The starting design is a nanobody, a single antibody domain, set against an Ssb-like OB-fold protein (a single-stranded DNA binding protein, or possibly one domain of it) from an unclassified member of Candidatus Bathyarchaeota. All structures and outcomes described here come from computation, and none has been measured in the laboratory.

Target sequence: MKKVSLKAEVLEIAKPMLVFTRFGNYATVTNALIADKTGQIKLCLWNEQIDSISIGDTIQIENASISTFRGERQLRIGKKGILHSVESMIAN

Starting nanobody sequence: QVQLVESGGGLVQAGGSLRLSCAASGSISSFLLLGWYRQAPGKQRELVAAILYQGELDYADSVKGRFTLSRDNAKNTVYLQMNSLKPEDTAVYYCNVMRGSQYWGQGTQVTVSS

Structure prediction before any mutation:
């Protein structure tokens, strides 16, 4: 599976949903729409990742996986992936 | 932001009952889940009971028919009534609230002796 790193702006964050995991616990999941100069892609966020970013943030993503769901590319940040905000204030 | 305070744990003989309480500070109106997990020594934390935001109740198979989850809206408190307790119910019980992140109480010990 190909790993990617990128810097992008958060455009939208969908309302979180509960899922019951195969490990016997609940988790929260959502998609964020993120963009850079070349385009837009959905970023799948789990649990505390959801709270770590806000609409309008510039975020740095490292070691993310790309997958396709219903013909649409999505990024996922797995166990070894890194997600952090590099600008947490509203940009002018 | 959500602080959770558990109470009601203790030592009880097998067959006995306990009622756990979880008082939440601040608003919990937007949470997706409010419930209880437990962790016995040397074991992974497991779900005991949960109220989902649409009102659905989810109980672990091991506690169905013995435990009852309820809430008091006026007190912003969730209860776990534990009946017919068994030694294998011995654990630290944690209150849990989920939005994006999860919030946990500090835990209350339940010990069931034979």

Residues are numbered sequentially along each chain, without an antibody numbering scheme. The nanobody sits on a strand surface that displays the target's Leu18 and Tyr26. From CDR1, Leu32 lies against target Pro16 and Leu18, and Leu33 against Leu18 and Tyr26. Framework Leu47 and CDR2 residues Leu52 and Asp58 also meet Tyr26. Asp58 hydrogen-bonds to it, as framework Tyr37 does to its backbone. In CDR3, Met98 rests on target Leu18, Tyr26 and Ala27, the Gly100 backbone bonds to target Thr28, and Ser101 bonds to target Asp51 in a short helix.

Each step mutates the working design, the best found so far, and is compared with it.

## Step 1: Position 52

Methionine in place of Leu52, in CDR2, ranks about the same. The leucine touches target Tyr26, and the longer methionine keeps that contact while reaching Leu18. Both side chains suit a nonpolar patch, but methionine's flexibility may offset its extra reach. Leu52 stays.

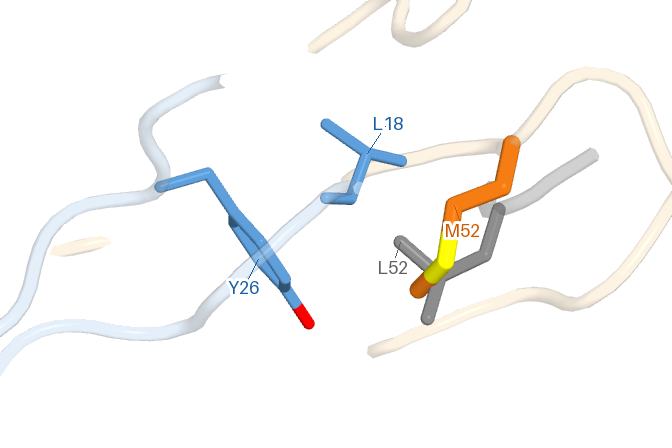
Methionine in place of Leu52 beside target Leu18 and Tyr26, with the old side chain gray, the new one orange and target residues blue. The close-ups each come from a single predicted structure, whose polar contacts are dashed; only those that persist from model to model count as bonds in the text.

## Step 2: Positions 33 and 53

Isoleucine in place of Leu33, with asparagine in place of Tyr53, leaves the ranking essentially unchanged. Isoleucine covers target Leu18 and Tyr26 as its isomer did. Tyr53 only grazes Leu18, so little is given up when asparagine makes no lasting contact. The binder's Met98 also loses touch with Leu18. Neither mutation is kept.

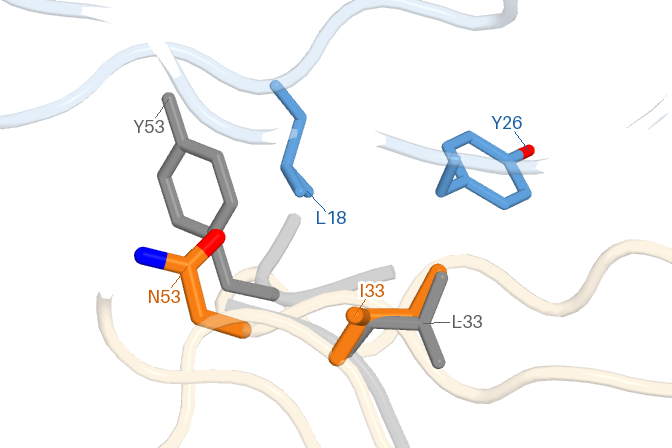
Isoleucine in place of Leu33 and asparagine in place of Tyr53, with target Leu18 and Tyr26.

## Step 3: Position 98

Tyrosine in place of Met98, in CDR3, is predicted to diminish binding. Methionine fits against target Leu18, Tyr26 and Ala27, whereas the variant cannot be placed reliably on the target. A broad, rigid ring may be too much for a space that a flexible chain can bend into. The mutation is dropped.

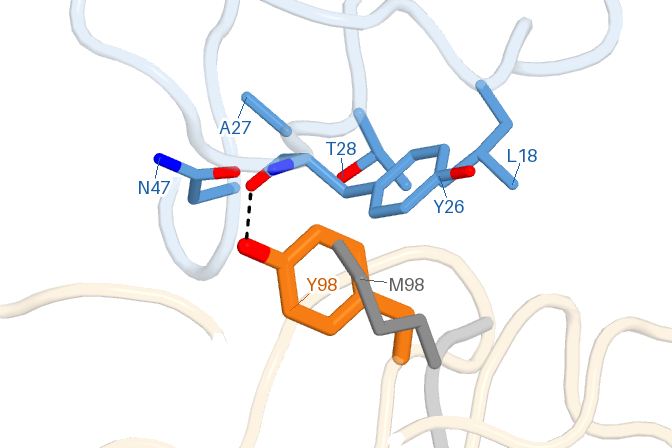
Tyrosine in place of Met98, with target Leu18, Tyr26, Ala27, Thr28 and Asn47.

## Step 4: Position 58

Threonine in place of Asp58, in CDR2, ranks worse. Aspartate lies against target Tyr26 and hydrogen-bonds to it; with threonine, the binder's position becomes uncertain. Threonine can form hydrogen bonds too, but it is uncharged and branches close to the backbone, so its shape may fit poorly here. Asp58 is retained.

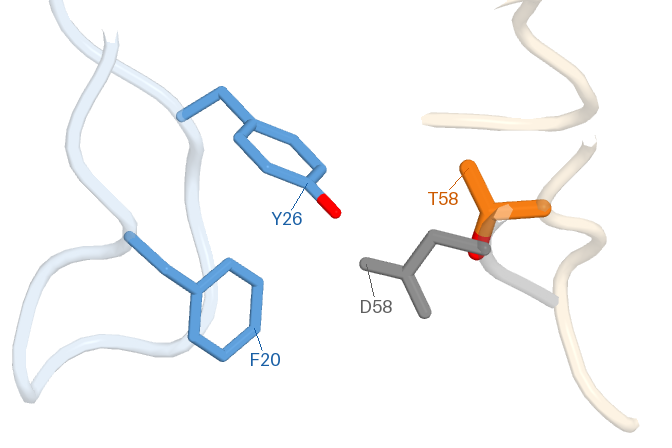
Threonine in place of Asp58, with target Phe20 and Tyr26.

## Step 5: Position 58 again

With leucine in place of Asp58, the result is a predicted loss. Leucine resembles aspartate in outline but cannot hydrogen-bond to target Tyr26, and no dependable model of the complex emerges. A branched nonpolar group apparently offers too little in exchange, and the working design is unchanged.

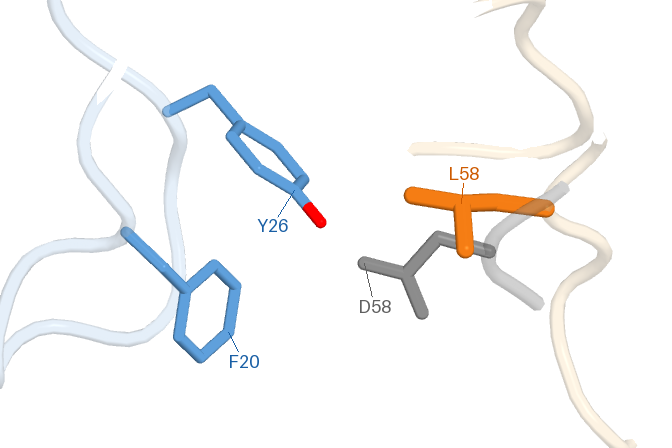
Leucine in place of Asp58, with target Phe20 and Tyr26.

## Step 6: Positions 52 and 99

Tyrosine in place of Leu52 and glycine in place of Arg99 together rank worse. Beforehand, Leu52 rests on target Tyr26 and Arg99, in CDR3, just brushes Thr28. Afterward the arrangement is too uncertain to read. The ring could crowd the interface or the glycine could loosen the loop, and the pairing cannot tell these apart. Both are discarded.

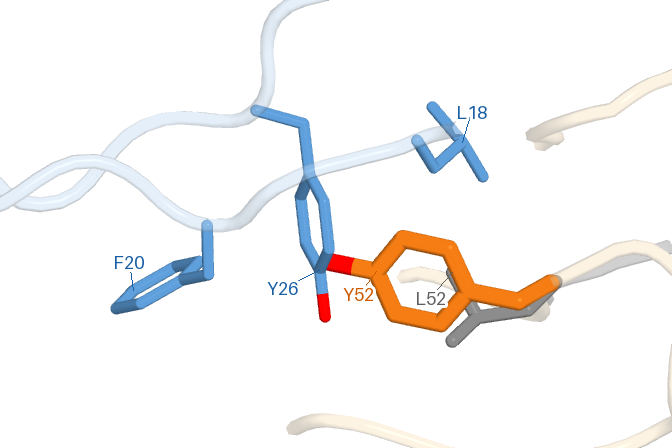
Tyrosine in place of Leu52, with the variant laid onto the earlier design's pose, near target Leu18, Phe20 and Tyr26.

## Step 7: Positions 33 and 101

A predicted loss follows from isoleucine in place of Leu33 and arginine in place of Ser101. Leu33's contacts with target Leu18 and Tyr26, and Ser101's bonds to Asp51, give way to an unresolved placement. Since isoleucine was tolerated in step 2, arginine is the likelier cause. Its charge complements the target's Asp51, but it may be too long for a spot where the binder's backbone approaches closely. Neither is adopted.

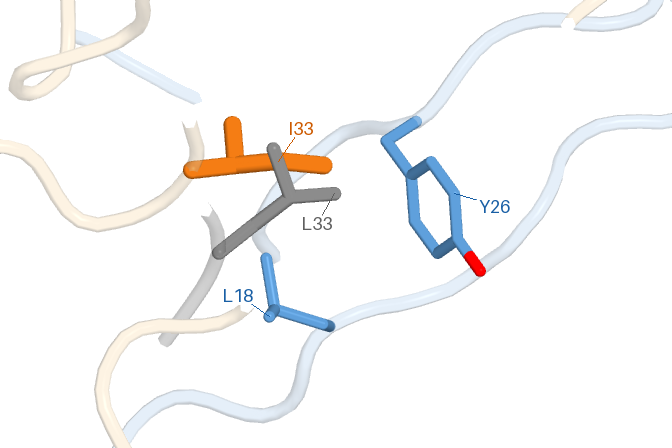
Isoleucine in place of Leu33, with target Leu18 and Tyr26.

## Step 8: Positions 100 and 101

Glutamine in place of both Gly100 and Ser101 ranks worse. These small CDR3 residues make backbone hydrogen bonds to target Thr28 and Asp51 respectively, and the variant has no well-defined seat on the target. Longer side chains plausibly hold the loop away, though the fault could lie with either or both. The pair is set aside.

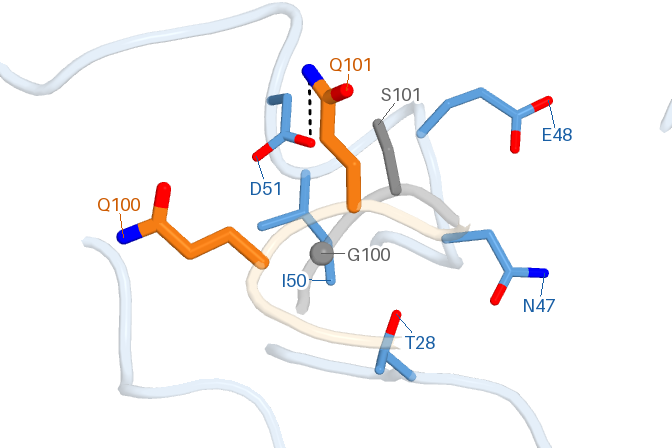
Glutamine in place of Gly100 and Ser101, with target Thr28, Asn47, Glu48, Ile50 and Asp51.

## Step 9: Positions 33 and 101 again

Phenylalanine in place of Leu33, with threonine in place of Ser101, is predicted to boost binding. Phenylalanine meets the same target residues, Leu18 and Tyr26, with a broader nonpolar face, while the binder's Met98 loses contact with Leu18. Threonine preserves serine's backbone and side-chain bonds to target Asp51 and, a methyl group larger, also touches Glu48. Either mutation could account for the gain, and both enter the working design.

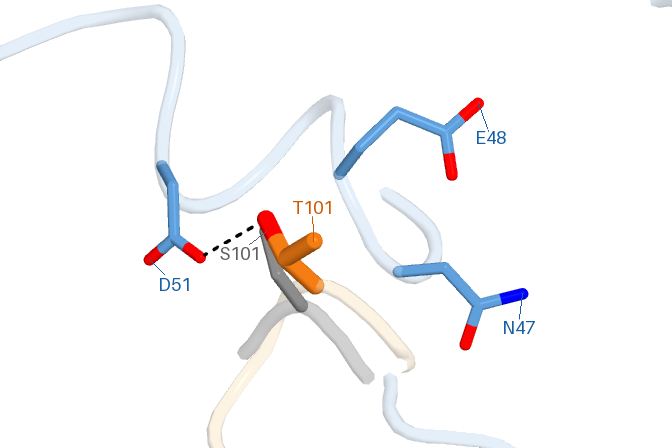
Threonine in place of Ser101, with target Asn47, Glu48 and Asp51.

## Step 10: Position 32

Isoleucine in place of Leu32, in CDR1, ranks better. It retains the contacts with target Pro16 and Leu18 and adds Thr28. The two side chains have the same atoms, so the benefit probably comes from shape: branching nearer the backbone seems to fill this patch more fully. Ile32 is carried forward.

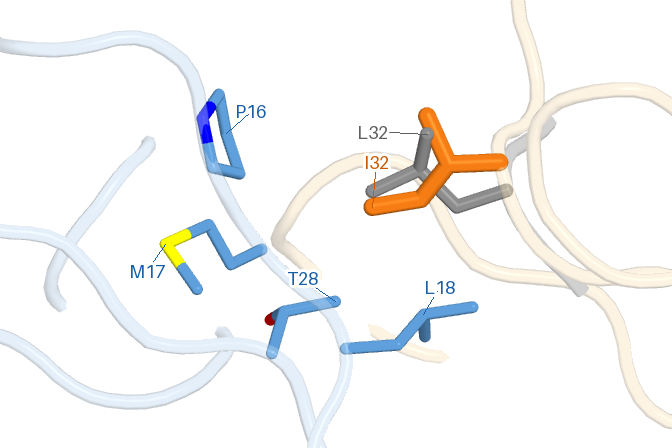
Isoleucine in place of Leu32, with target Pro16, Met17, Leu18 and Thr28.

## Step 11: Positions 32 and 98

Serine in place of Ile32 and isoleucine in place of Met98 bring a large predicted loss. In the working design, Ile32 covers target Pro16, Leu18 and Thr28, and Met98 now lies along Tyr26, Ala27 and Thr28. The variant cannot be positioned with any certainty. Small, polar serine would leave nonpolar surface uncovered, and branched isoleucine may fit badly at 98, but their shares are unknown. Both are rejected.

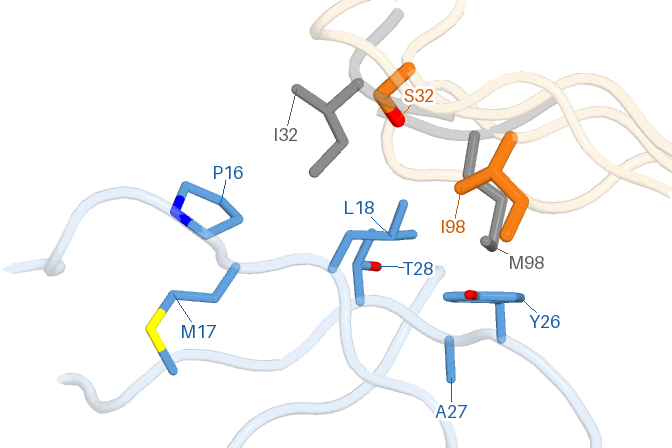
Isoleucine in place of Met98 and serine in place of Ile32, with target Pro16, Met17, Leu18, Tyr26, Ala27 and Thr28.

## Step 12: Positions 53 and 98

Asparagine in place of Tyr53, with alanine in place of Met98, yields a predicted gain. Position 53 skims target Leu18 before and after. Alanine gives up methionine's packing against Tyr26, Ala27 and Thr28, keeping only a faint touch on Thr28. Elsewhere, however, the binder's Ile32 reaches target Met17, and its Gln102 forms hydrogen bonds to the Tyr26 backbone and to Asn47.

Removing bulk may let CDR3 settle closer, which would agree with the poor showing of tyrosine at 98. Neither mutation is tested alone, however, and both join the working design.

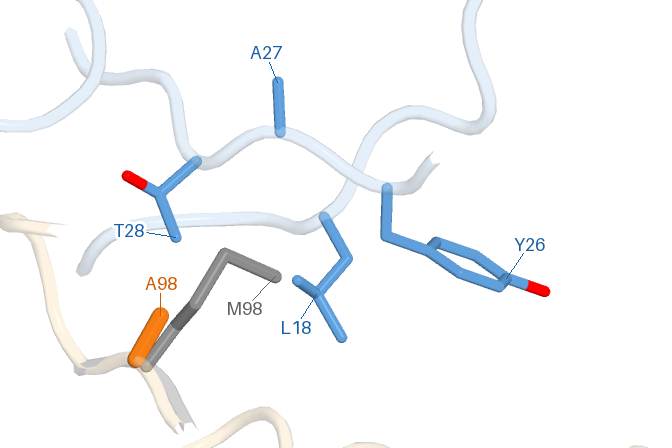
Alanine in place of Met98, with target Leu18, Tyr26, Ala27 and Thr28.

## Step 13: Position 58 in the current background

Methionine in place of Asp58 makes no appreciable difference to the ranking. The hydrogen bond to target Tyr26 disappears, and methionine only brushes Phe20. Other binder residues rearrange: Tyr37 leaves target Asn25 and moves its bond from the backbone of Tyr26 to that of Gly24, Leu47 leaves Tyr26, Leu52 meets Phe20, and Asn96 bonds to Tyr26.

Aspartate's bond is therefore replaceable in this setting. Unbranched methionine may adapt where threonine and leucine could not, although those were tried in an earlier design. Asp58 remains.

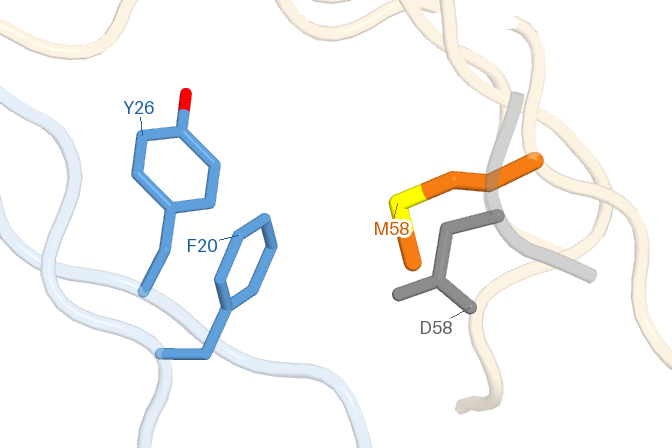
Methionine in place of Asp58, with target Phe20 and Tyr26.

## Step 14: Positions 52 and 100

Threonine in place of Leu52 and proline in place of Gly100 rank far worse. Leu52 by now spans target Leu18 and Tyr26, but the shorter threonine reaches only Leu18. Proline keeps the backbone bond to target Thr28 and adds packing against Pro16, Thr28, Asn47 and Ile50. The binder's Leu47 gains target Phe20, while Ile32 loses Pro16 and Met17.

New contacts thus need not mean a better fit. Proline may displace CDR1, or thinner coverage of Tyr26 may be costly. Neither mutation is retained.

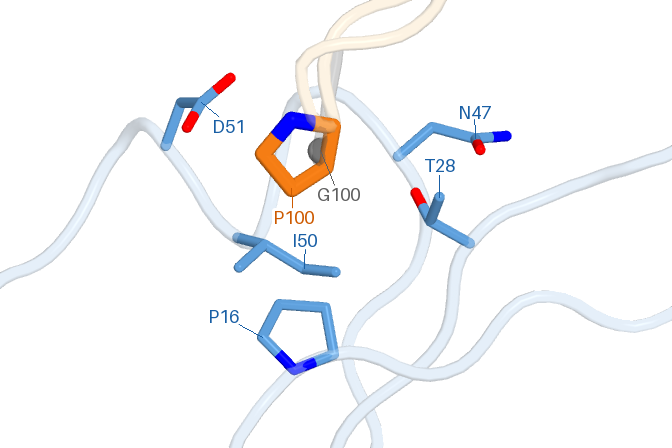
Proline in place of Gly100, with target Pro16, Thr28, Asn47, Ile50 and Asp51.

## Step 15: Positions 99 and 102

Glutamine in place of Arg99, with methionine in place of Gln102, is predicted to diminish binding. Position 99 stays in marginal contact with target Pro16 and Thr28. Methionine lies against target Ala27 and Asn47 but lacks the amide that bonded to Asn47 and the Tyr26 backbone, and the binder's Ile32 slips off Met17. The missing hydrogen bonds are a plausible cause, though losing arginine may matter too. The working design stands.

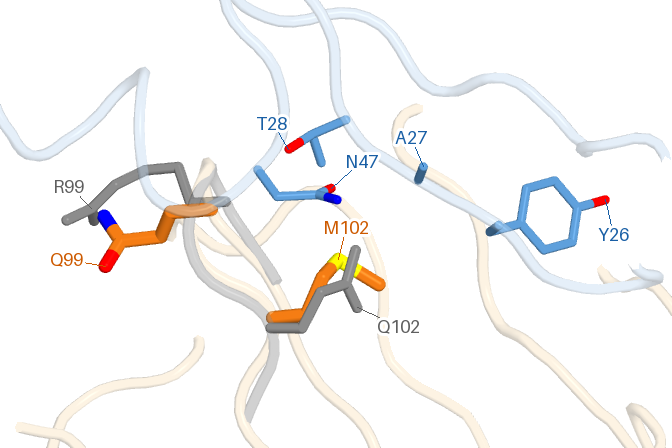
Methionine in place of Gln102 and glutamine in place of Arg99, with target Tyr26, Ala27, Thr28 and Asn47.

## Step 16: Positions 58 and 100

Leucine in place of Asp58 and isoleucine in place of Gly100 produce a large predicted loss. The original residues bond to target Tyr26 and Thr28 respectively, and the variant has no trustworthy placement. Leucine already fared poorly alone, while isoleucine adds bulk where the backbone lies close to the target, so both may contribute. Neither is kept.

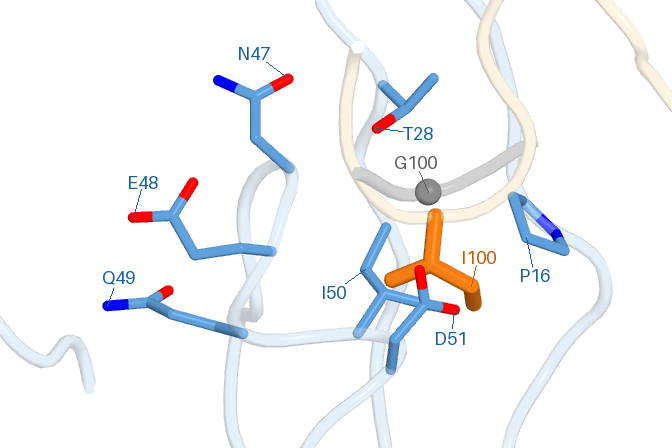
Isoleucine in place of Gly100, with the variant laid onto the earlier design's pose, near target Pro16, Thr28, Asn47, Glu48, Gln49, Ile50 and Asp51.

## Step 17: Position 99

Asparagine in place of Arg99 ranks far worse. Arginine only grazes target Pro16 and Thr28, and asparagine makes no persistent contact, a difference too small to explain the result. Arginine may support the shape of CDR3 or contribute through its charge, which would also fit the losses in pairs containing glycine or glutamine here. Arg99 stays.

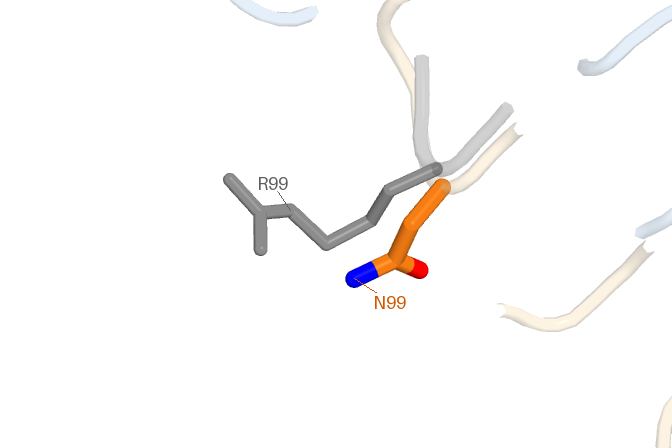
Asparagine in place of Arg99, with no target residue close enough to be drawn.

## Step 18: Position 32 again

Valine in place of Ile32 gives a predicted loss. Isoleucine spans target Pro16, Met17, Leu18 and Thr28, whereas valine holds only Leu18. Valine has the same branching but is a carbon shorter, suggesting that this patch needs reach as well as shape. Ile32 is retained.

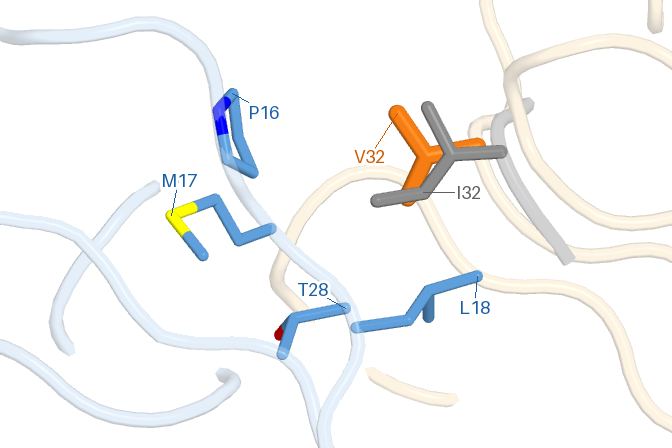
Valine in place of Ile32, with target Pro16, Met17, Leu18 and Thr28.

## The resulting design

The best design overall is the one reached in step 12, carrying Ile32, Phe33, Asn53, Ala98 and Thr101. It ranks far better than the start, and its interface is predicted with confidence.

Final nanobody sequence: QVQLVESGGGLVQAGGSLRLSCAASGSISSFIFLGWYRQAPGKQRELVAAILNQGELDYADSVKGRFTLSRDNAKNTVYLQMNSLKPEDTAVYYCNVARGTQYWGQGTQVTVSS

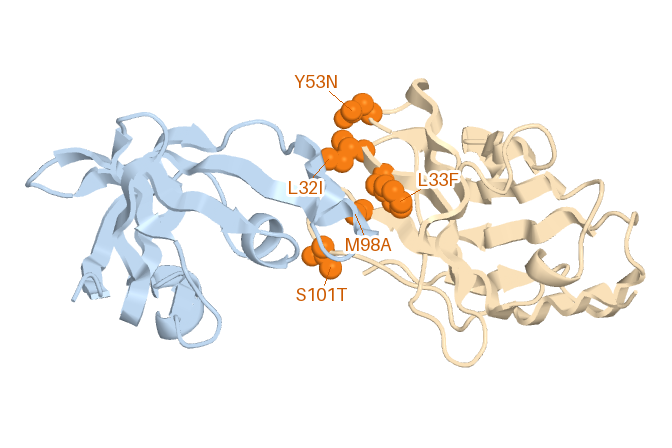
The whole final complex, with the target pale blue, the binder pale orange and side chains that differ from the start shown as orange spheres.

## What this target wants from a binder

The predictions favor nonpolar cover over the target's Pro16, Leu18 and Tyr26. Isoleucine suits binder position 32 better than leucine or valine, and phenylalanine at 33 and leucine at 52 span Leu18 and Tyr26. Around target Tyr26, the binder's Leu47 adds packing, Tyr37 bonds to the backbone and Asp58 bonds to the side chain, although methionine at 58 ranks about as well.

In CDR3, the predictions favor compact residues and well-placed hydrogen bonds: alanine at 98, glycine at 100 with its backbone on target Thr28, threonine at 101 against Glu48 and Asp51, and glutamine at 102 linking Asn47 and the Tyr26 backbone. Arg99 is worth preserving despite its slight contact. Several of these preferences, like the accompanying Asn53, rest on paired mutations.

The changes to avoid, on this computed evidence, are a shorter side chain at 32, threonine or leucine at 58, tyrosine at 98 and asparagine at 99. Paired results also caution against enlarging Gly100, placing long side chains at 101 or removing the amide at 102.